Substitutions in a minibinder against an SDR family oxidoreductase

The target is an SDR family NAD(P)-dependent oxidoreductase from Pseudomonadota.

Target sequence: MGPARHPRQQCRRHAACARGRSRSRGLAPHDRAQPVRPDGTTKAALPHLKAAKGHIVNVSSVAGRVANPGASGYAATKFGVVAFSESLRREVYADKVRVTVIEPGLVRTELGDHITNEEFKAGLEHRLATMEALTAEDIANAILYAVSQPPHVNVNEILIRPTDQER

Starting binder sequence: MPPGELSLTYEYDGRRILVVDDDVEVMIAYIRRLFRLPDPPAATPVSVDDPEAFERVVEELRRLR

Here is the predicted structure of the unmutated complex.
Amino acid sequence: MGPARHPRQQCRRHAACARGRSRSRGLAPHDRAQPVRPDGTTKAALPHLKAAKGHIVNVSSVAGRVANPGASGYAATKFGVVAFSESLRREVYADKVRVTVIEPGLVRTELGDHITNEEFKAGLEHRLATMEALTAEDIANAILYAVSQPPHVNVNEILIRPTDQER
Amino acid sequence: MPPGELSLTYEYDGRRILVVDDDVEVMIAYIRRLFRLPDPPAATPVSVDDPEAFERVVEELRRLR
């Protein structure tokens, strides 16, 4: 399959594409300045996404499908992302807006520290030392796969685990 | 508990894409992946509800230059 032909693009001062604080970042100022709950940013963006026949990708977790002991709050949040995404998909499909949920298993990131008490964090570190975990790039590639499909193809969920992760 | 929500909006092949994730490293990896495309998308704005995460994203993106 040949590469899709992109329109010739002017990045606003081009290097600024990656800077984050450009005038074209985000959909509306209040999306950037407000405390954001899992469903808040998407709702603010929705009129623009409908006008553009866009695509929403929400990253959840395998914890959004399986709730393990000791992680009930995290699982509740991630189950909420999955439920929200399916409800949203059904609300916006007639506007040709696509919705995808990515549900990763264990991912090696330096940001794992933000999540846990010391016992849970130590367990995570042990698993990372003994399993070939997913990388952030693996997740990025899954996102790109979903958004790169032709417009009539709506990839709804990608459940993705390290091969060595049983549960 | 749940960290602040991160979002990235950009245009791909004339369509607007919104990616939402709470892991800033995944978001940065995705942005880096976009820059490696043969025909990268136009301006890639980033909306972040956490000022520290936002500064981390800006810092990491500057290193791509």
């Amino acid at each position: 399959m040949g590469p899709a032909r992109h329109p010739r693009q002017q990045c606003r001062r081009h290097a600024a594409c990656a800077r984050g604080r450009s005038r074209s970042r985000g959909l509306a100022p209040h999306d950037r300045a407000q405390p954001v709950r899992p469903d808040g940013t998407t709702k603010a963006a929705l009129p623009h996404l409908k006008a553009a026949k866009g695509h929403i990708v929400n990253v959840s977790s395998v914890a959004g499908r399986v709730a393990n002991p000791g992680a009930s709050g995290y699982a509740a949040t991630k189950f909420g992302v999955v439920a929200f995404s399916e409800s949203l998909r059904r609300e916006v499909y007639a506007d040709k807006v696509r919705v995808t949920v990515i549900e990763p298993g264990l991912v090696r990131t330096e940001l794992g520290d933000h999540i846990t008490n010391e016992e849970f964090k130590a367990g995570l570190e042990h698993r990372l030392a003994t399993m070939e975990a997913l990388t952030a790039e693996d997740i990025a590639n899954a996102i790109l796969y979903a958004v790169s499909q032709p417009p009539h193809v709506n990839v709804n969920e990608i459940l993705i685990r390290p091969t060595d992760q049983e549960r | 508990m749940p960290p602040g929500e991160l979002s990235l909006t950009y245009e791909y092949d004339g369509r607007r894409i919104l990616v939402v994730d709470d892991d800033v490293e995944v978001m940065i990896a995705y942005i880096r992946r976009l820059f490696r495309l043969p025909d990268p998308p136009a301006a890639t704005p980033v909306s972040v509800d956490d000022p520290e995460a936002f500064e981390r994203v800006v810092e990491e993106l500057r290193r791509l230059r």

All structures and binding effects described here are computed, not measured.

Trial 1. Binder E25, in the first helix, rests against target T109 and hydrogen-bonds to the backbone of E110, close to that residue's negative charge. Is E25D predicted to hurt binding?

Result: No, it helps, and the variant becomes the parent. D25 stays against T109 and hydrogen-bonds to the backbone of both E110 and L111. The shorter side chain probably fits this target loop better, even though the binder shifts and its R56 loses a salt bridge to E110.

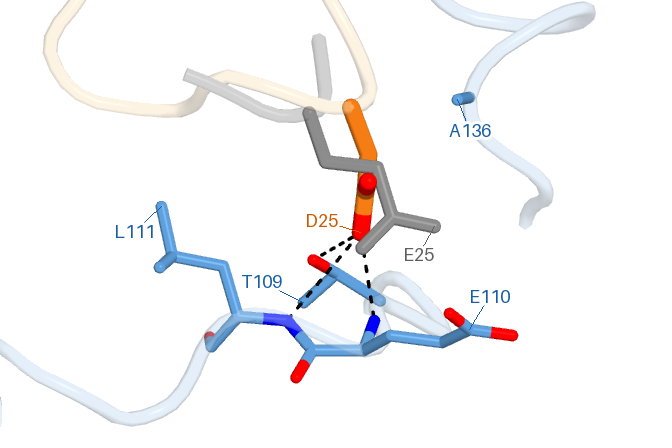
E25D near target T109, E110, L111 and A136, with the old side chain gray, the new one orange and target residues blue. Here and below, any dashes link polar atoms that lie close in one sampled model; the discussion ignores those that don't recur across predictions.

Trial 2. Binder G4, in a loop, has no lasting target contact, while V24, in the first helix, grazes target L111. Do G4N and V24A together make a better or a worse binder?

Result: A worse one, by prediction. Neither new residue holds a contact. Losing the touch on L111 may matter, but the two substitutions cannot be separated here.

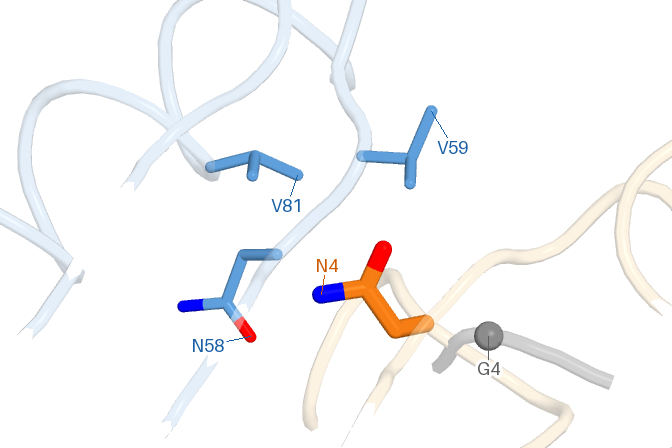
G4N, shown with target N58, V59 and V81.

Trial 3. The parent still has G4, free of the target. What is the verdict on G4N alone?

Result: Neutral in the prediction, so the parent stays. N4 brushes target H114. As the binder resettles, its R15 hydrogen-bonds to the backbone of target K53 and its R56 regains the bridge to E110, with no net benefit. This suggests that the loss in trial 2 came from V24A or from the combination.

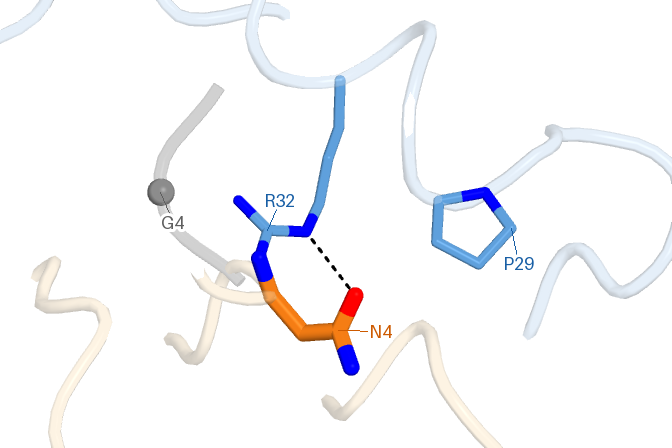
G4N with target P29 and R32, the parent overlaid on the variant's pose.

Trial 4. Binder D49 lies in a loop and makes no stable target contact. Is the D49S variant predicted to bind better, worse or the same as the parent?

Result: Worse. S49 does not engage the target either. The binder moves, but the contacts do not explain the loss.

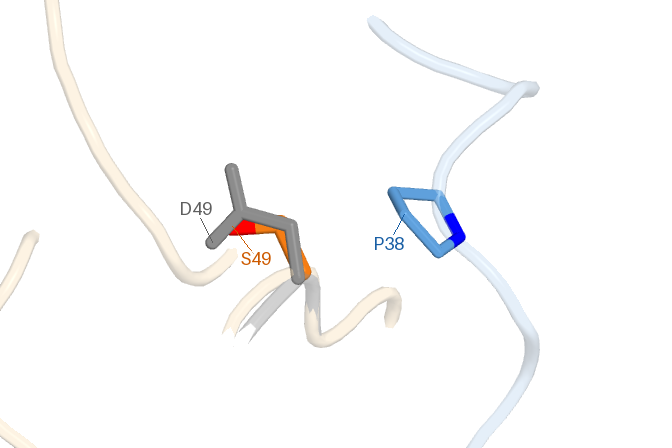
D49S with target P38, the parent overlaid on the variant's pose.

Trial 5. Binder V20, in the second strand, forms backbone hydrogen bonds with target V57 and V59, and binder V24 lightly touches L111. Does the variant with V20I and V24A lose affinity?

Result: Yes, predicted affinity is lost. I20 keeps the backbone bonds, but A24 makes no contact and binder V19 comes away from target V57. The larger isoleucine may disturb the fit between the strands, although V24A could also be responsible.

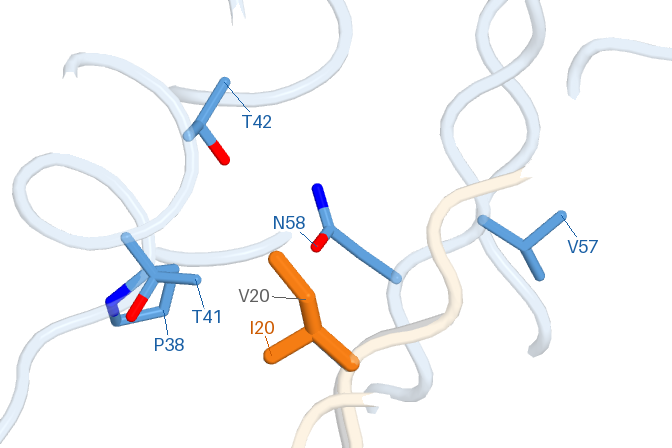
V20I among target P38, T41, T42, V57 and N58.

Trial 6. Binder L6, in the first strand, has no regular target contact, and D23, in the loop before the first helix, just reaches target T109. Are L6I and D23S expected to hurt binding?

Result: No, they help, and both pass into the parent. I6 remains off the target and S23 still only skims T109, so the contacts offer little explanation. Removing a negative charge near target E110 could ease repulsion, but neither substitution is tested alone.

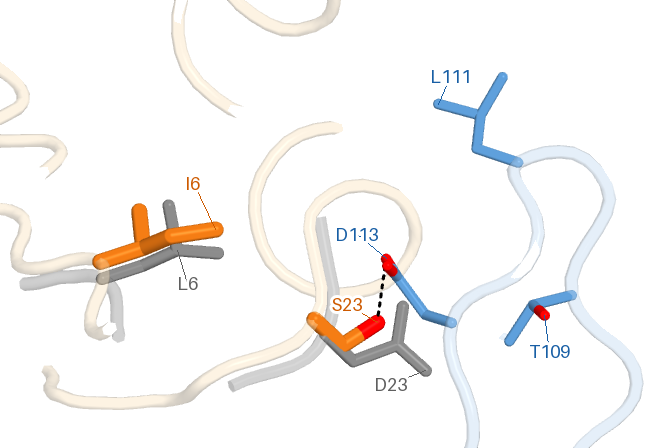
D23S and L6I, shown with target T109, L111 and D113.

Trial 7. In this parent, V24 and I31 of the first helix make no lasting target contact, and F54 of the second helix grazes target R19. Do V24A, I31L and F54R give a better or a worse binder?

Result: A better one, by prediction, and all three are carried forward. L31 and R54 hold no target contact, but the backbone of A24 hydrogen-bonds to target E110. The binder repositions so that its S23 also bonds to E110, and its D22 and S23 lie against L111. A closer fit to this loop is a plausible reason. V24A also appears in the losses of trials 2 and 5, so its effect may depend on its companions.

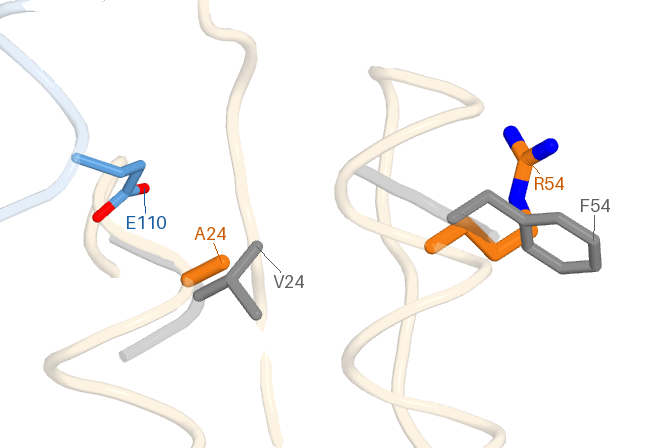
F54R and V24A with target E110, the previous parent overlaid on the variant's pose.

Trial 8. In the binder's second strand, I17 brushes target H55 and V147, while V20 pairs with the backbone of V57 and V59. What is the verdict on I17K with V20I?

Result: Strongly detrimental in the prediction. No reliable bound arrangement emerges, so new contacts cannot be read. Lysine may be a poor neighbor for nonpolar V147, and isoleucine may crowd the paired strands. V20I has now accompanied two losses without being tested alone.

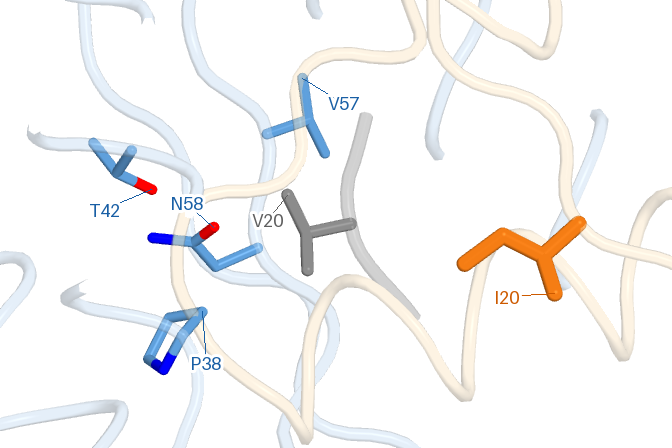
V20I with target P38, T42, V57 and N58, the variant overlaid on the parent's pose.

Trial 9. Binder Y12, in the first strand, has no stable contact in this parent. L18, in the second, nestles against target T42 and L49 and forms backbone bonds with H55 and V57. Is the variant with Y12W and L18A predicted to be better, worse or the same?

Result: Worse. W12 reaches target V147 and S148. A18 keeps the backbone bonds and L49 but loses T42, and binder R15 lets go of the K53 backbone. Alanine probably leaves unfilled space against the target helix, a cost the tryptophan may not offset.

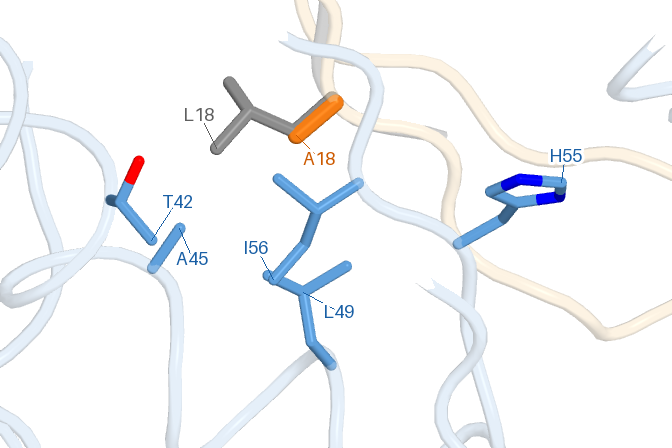
L18A among target T42, A45, L49, H55 and I56.

Trial 10. Binder D25 lies against target T109 and E110, hydrogen-bonding both to the backbone of E110 and through its own backbone. Further along the helix, Y30 covers target A140, I143 and L144. Do D25E and Y30F cost affinity?

Result: Yes, the predicted loss is large. E25 no longer bonds to E110 through its own backbone, while F30 keeps the tyrosine's partners. Binder P3 leaves target L111 and H114, and R15 releases K53, although Y12 gains contacts at L144, V147 and S148. Returning to glutamate reverses the gain of trial 1 and likely contributes, but the missing tyrosine hydroxyl may matter too.

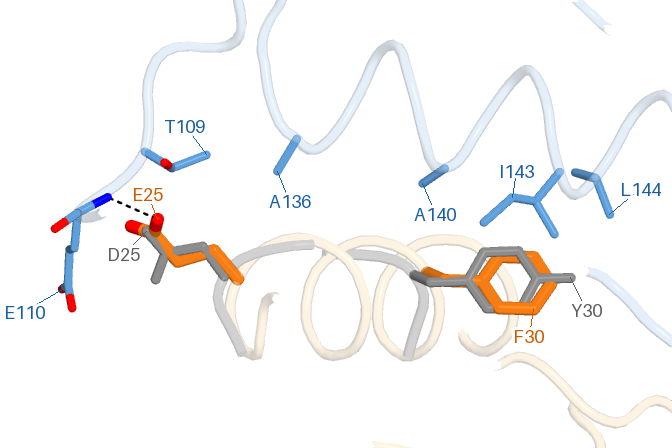
D25E and Y30F with target T109, E110, A136, A140, I143 and L144, the parent overlaid on the variant's pose.

Trial 11. Binder G4 is free of the target, Y10 in the first strand grazes target V147, and D22, in the loop after the second strand, forms a salt bridge with K78 and touches L111. Are G4V, Y10V and D22S predicted to hurt binding?

Result: Yes, badly. Neither valine holds a contact, and S22 only brushes target V59. Binder P3 also loses L111, R15 loses K53 and S23 loses its bond to E110. Serine cannot supply the charge that pairs with K78, a likely cost, though the valines may share the blame.

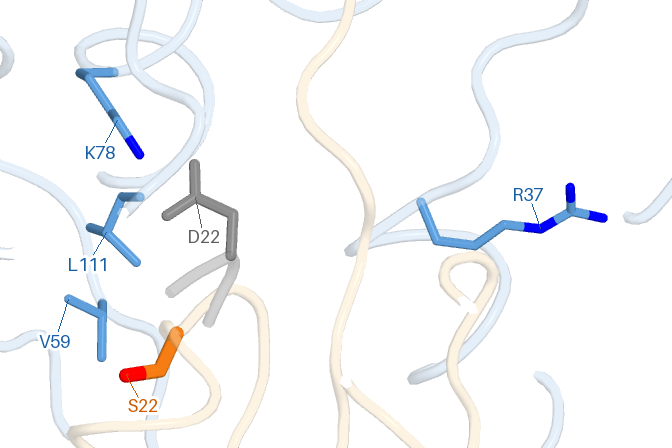
D22S near target R37, V59, K78 and L111.

Trial 12. Binder Y12 has no firm contact, and A29, in the first helix, sits against target A136 and E137. Do Y12F and A29S make a better or a worse binder?

Result: A worse one, as modelled. F12 lightly touches target V147 and S148, while S29 keeps A136 but loses E137. Serine is more polar and less helix-favoring than alanine, which may suit this close helix contact poorly. The part played by Y12F is unresolved.

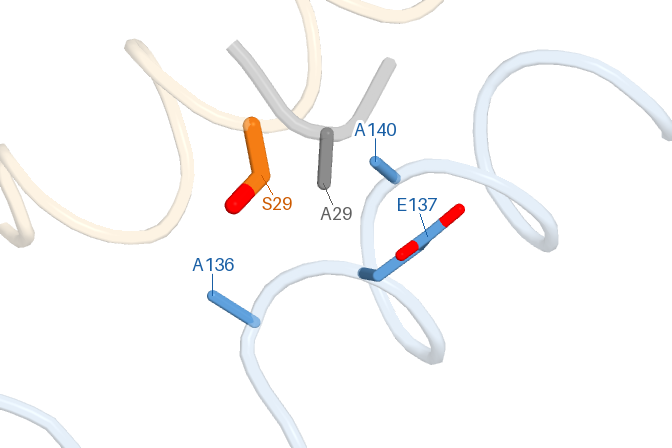
A29S beside target A136, E137 and A140.

Trial 13. Binder R15, in the second strand, bonds to the backbone of target K53 and leans on P151. D22 pairs with K78 and touches L111, and R56, in the second helix, skims E110. What is the verdict on R15Q, D22E and R56D?

Result: Strongly detrimental, by prediction. Q15 trades its old partners for a hydrogen bond to target R98, and D56 makes no contact. E22 retains the K78 bridge but loses L111. Keeping that charge pair is evidently not enough here. Side-chain length at position 22 may count, as may the added negative charge in the vicinity of E110.

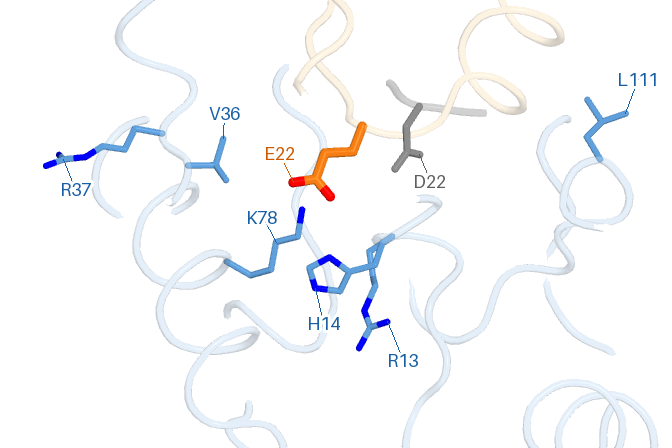
D22E with target R13, H14, V36, R37, K78 and L111.

Trial 14. Binder V20 pairs with the backbone of target V57 and V59, and A29 faces A136 and E137. Is the variant with V20Y and A29W expected to bind better, worse or the same?

Result: Far worse, with no trustworthy placement of the binder. Both substitutions put large rings where small side chains lie close to the target, so crowding at either site is a reasonable guess.

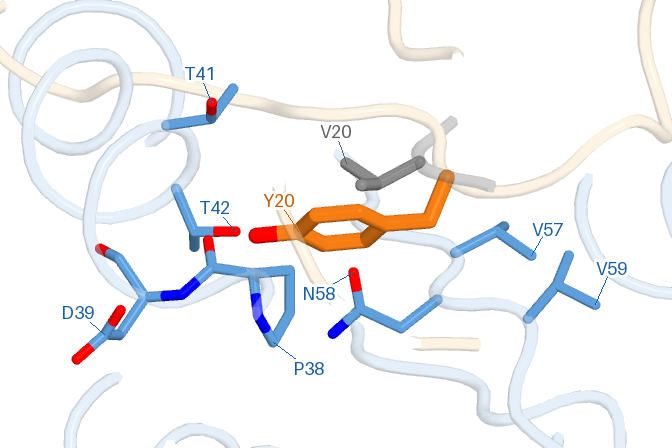
V20Y with target P38, D39, T41, T42, V57, N58 and V59, the variant overlaid on the parent's pose.

Trial 15. Binder R16, in the second strand, lies along target H48 and L49 and pairs with the backbone of H55. D25 hydrogen-bonds with E110 and rests on T109, while R56 grazes E110. Do R16Y, D25Y and R56I cost affinity?

Result: Yes, predicted affinity falls sharply, and the bound arrangement is too uncertain to show contacts. Tyrosine at 25 is probably too large to reproduce the aspartate's fit, in line with the preference for a short residue in trial 1. The other substitutions may add to the loss.

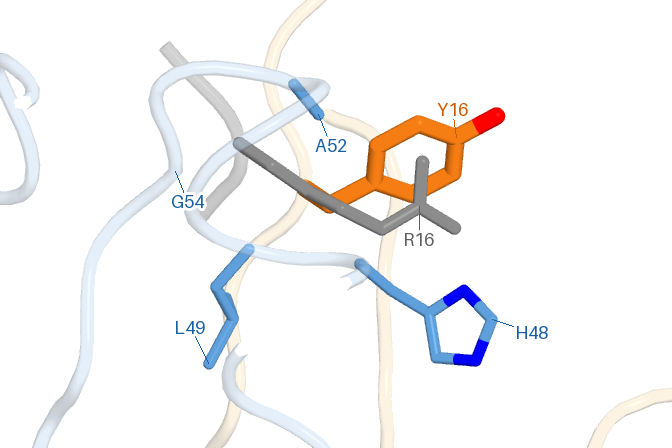
R16Y near target H48, L49, A52 and G54.

Trial 16. In the binder's second strand, I17 brushes target H55 and V147, and D21 rests on V59. In the first helix, R33 hydrogen-bonds to target N141 and lies against L144. Are I17V, D21K and R33L predicted to hurt binding?

Result: Yes, greatly. V17 contacts V147, and K21 keeps V59 but brings a positive charge close to target K78. L33 touches A140, N141 and L144 without the hydrogen bond. Binder P3 and D22 lose L111, and E5 loses its bond to target T41. Repulsion from K78 and the missing N141 bond are both plausible causes.

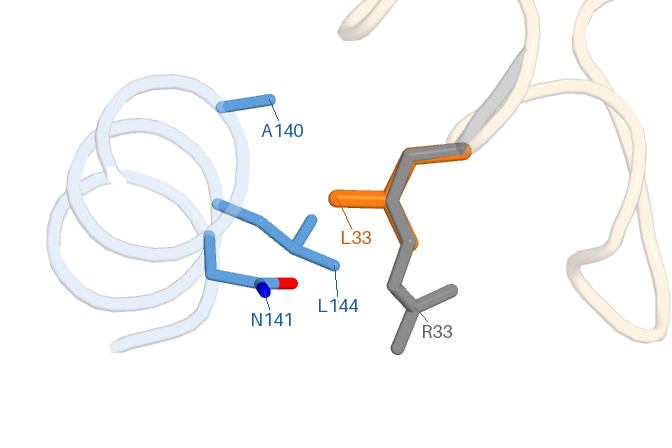
R33L with target A140, N141 and L144, the parent overlaid on the variant's pose.

Trial 17. Binder Y30 covers target A140, I143 and L144, and R33 reaches N141 and L144 on the same target helix. Do Y30F and R33A make a better or a worse binder?

Result: A far worse one, by prediction. F30 keeps its nonpolar partners, but A33 loses N141 and scarcely reaches L144. Binder P3 also leaves H114, R15 leaves K53 and D22 leaves L111. Both R33 replacements remove the N141 bond and accompany large losses, which suggests that it matters. Y30F likewise appears in two large losses, so neither position can be singled out.

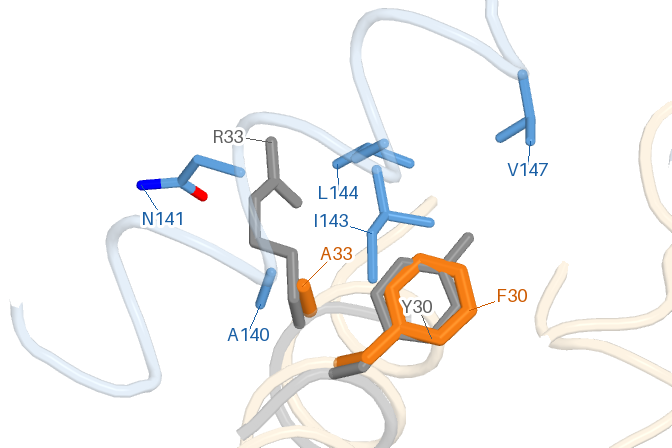
Y30F and R33A against target A140, N141, I143, L144 and V147.

The best design overall is the parent from trial 7, which carries L6I, D23S, V24A, E25D, I31L and F54R. It is predicted to bind far better than the starting design, and its interface is modelled with confidence.

Final binder sequence: MPPGEISLTYEYDGRRILVVDDSADVMIAYLRRLFRLPDPPAATPVSVDDPEARERVVEELRRLR

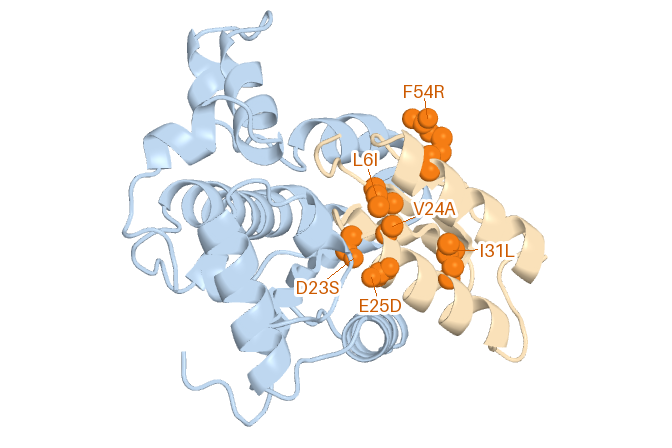
The final complex, with the target pale blue, the binder pale orange and the side chains that differ from the start as orange spheres.

The predictions favor a binder whose second strand pairs, through R16, L18 and V20, with the backbone of target H55, V57 and V59. Along this strand they favor leucine at 18 against target T42 and L49, a compact valine at 20, and arginine at 15 reaching K53 and P151. At the strand's end, aspartate at 22 pairs with target K78 and touches L111.

Against the target loop from T109 to L111, the favored binder residues are short: serine at 23, alanine at 24 and aspartate at 25. The first helix then meets the target helix from A136 to L144 with nonpolar V26, small A29 and aromatic Y30, while R33 supplies a hydrogen bond to N141.

The predictions argue against bulky residues at binder positions 20, 25 and 29, a positive charge near target K78, trimming L18 or R33, and replacing D22 or Y30, even conservatively. Only the preference for aspartate over glutamate at 25 rests on an isolated substitution. The rest is inferred from the modelled contacts and from substitutions made in combination.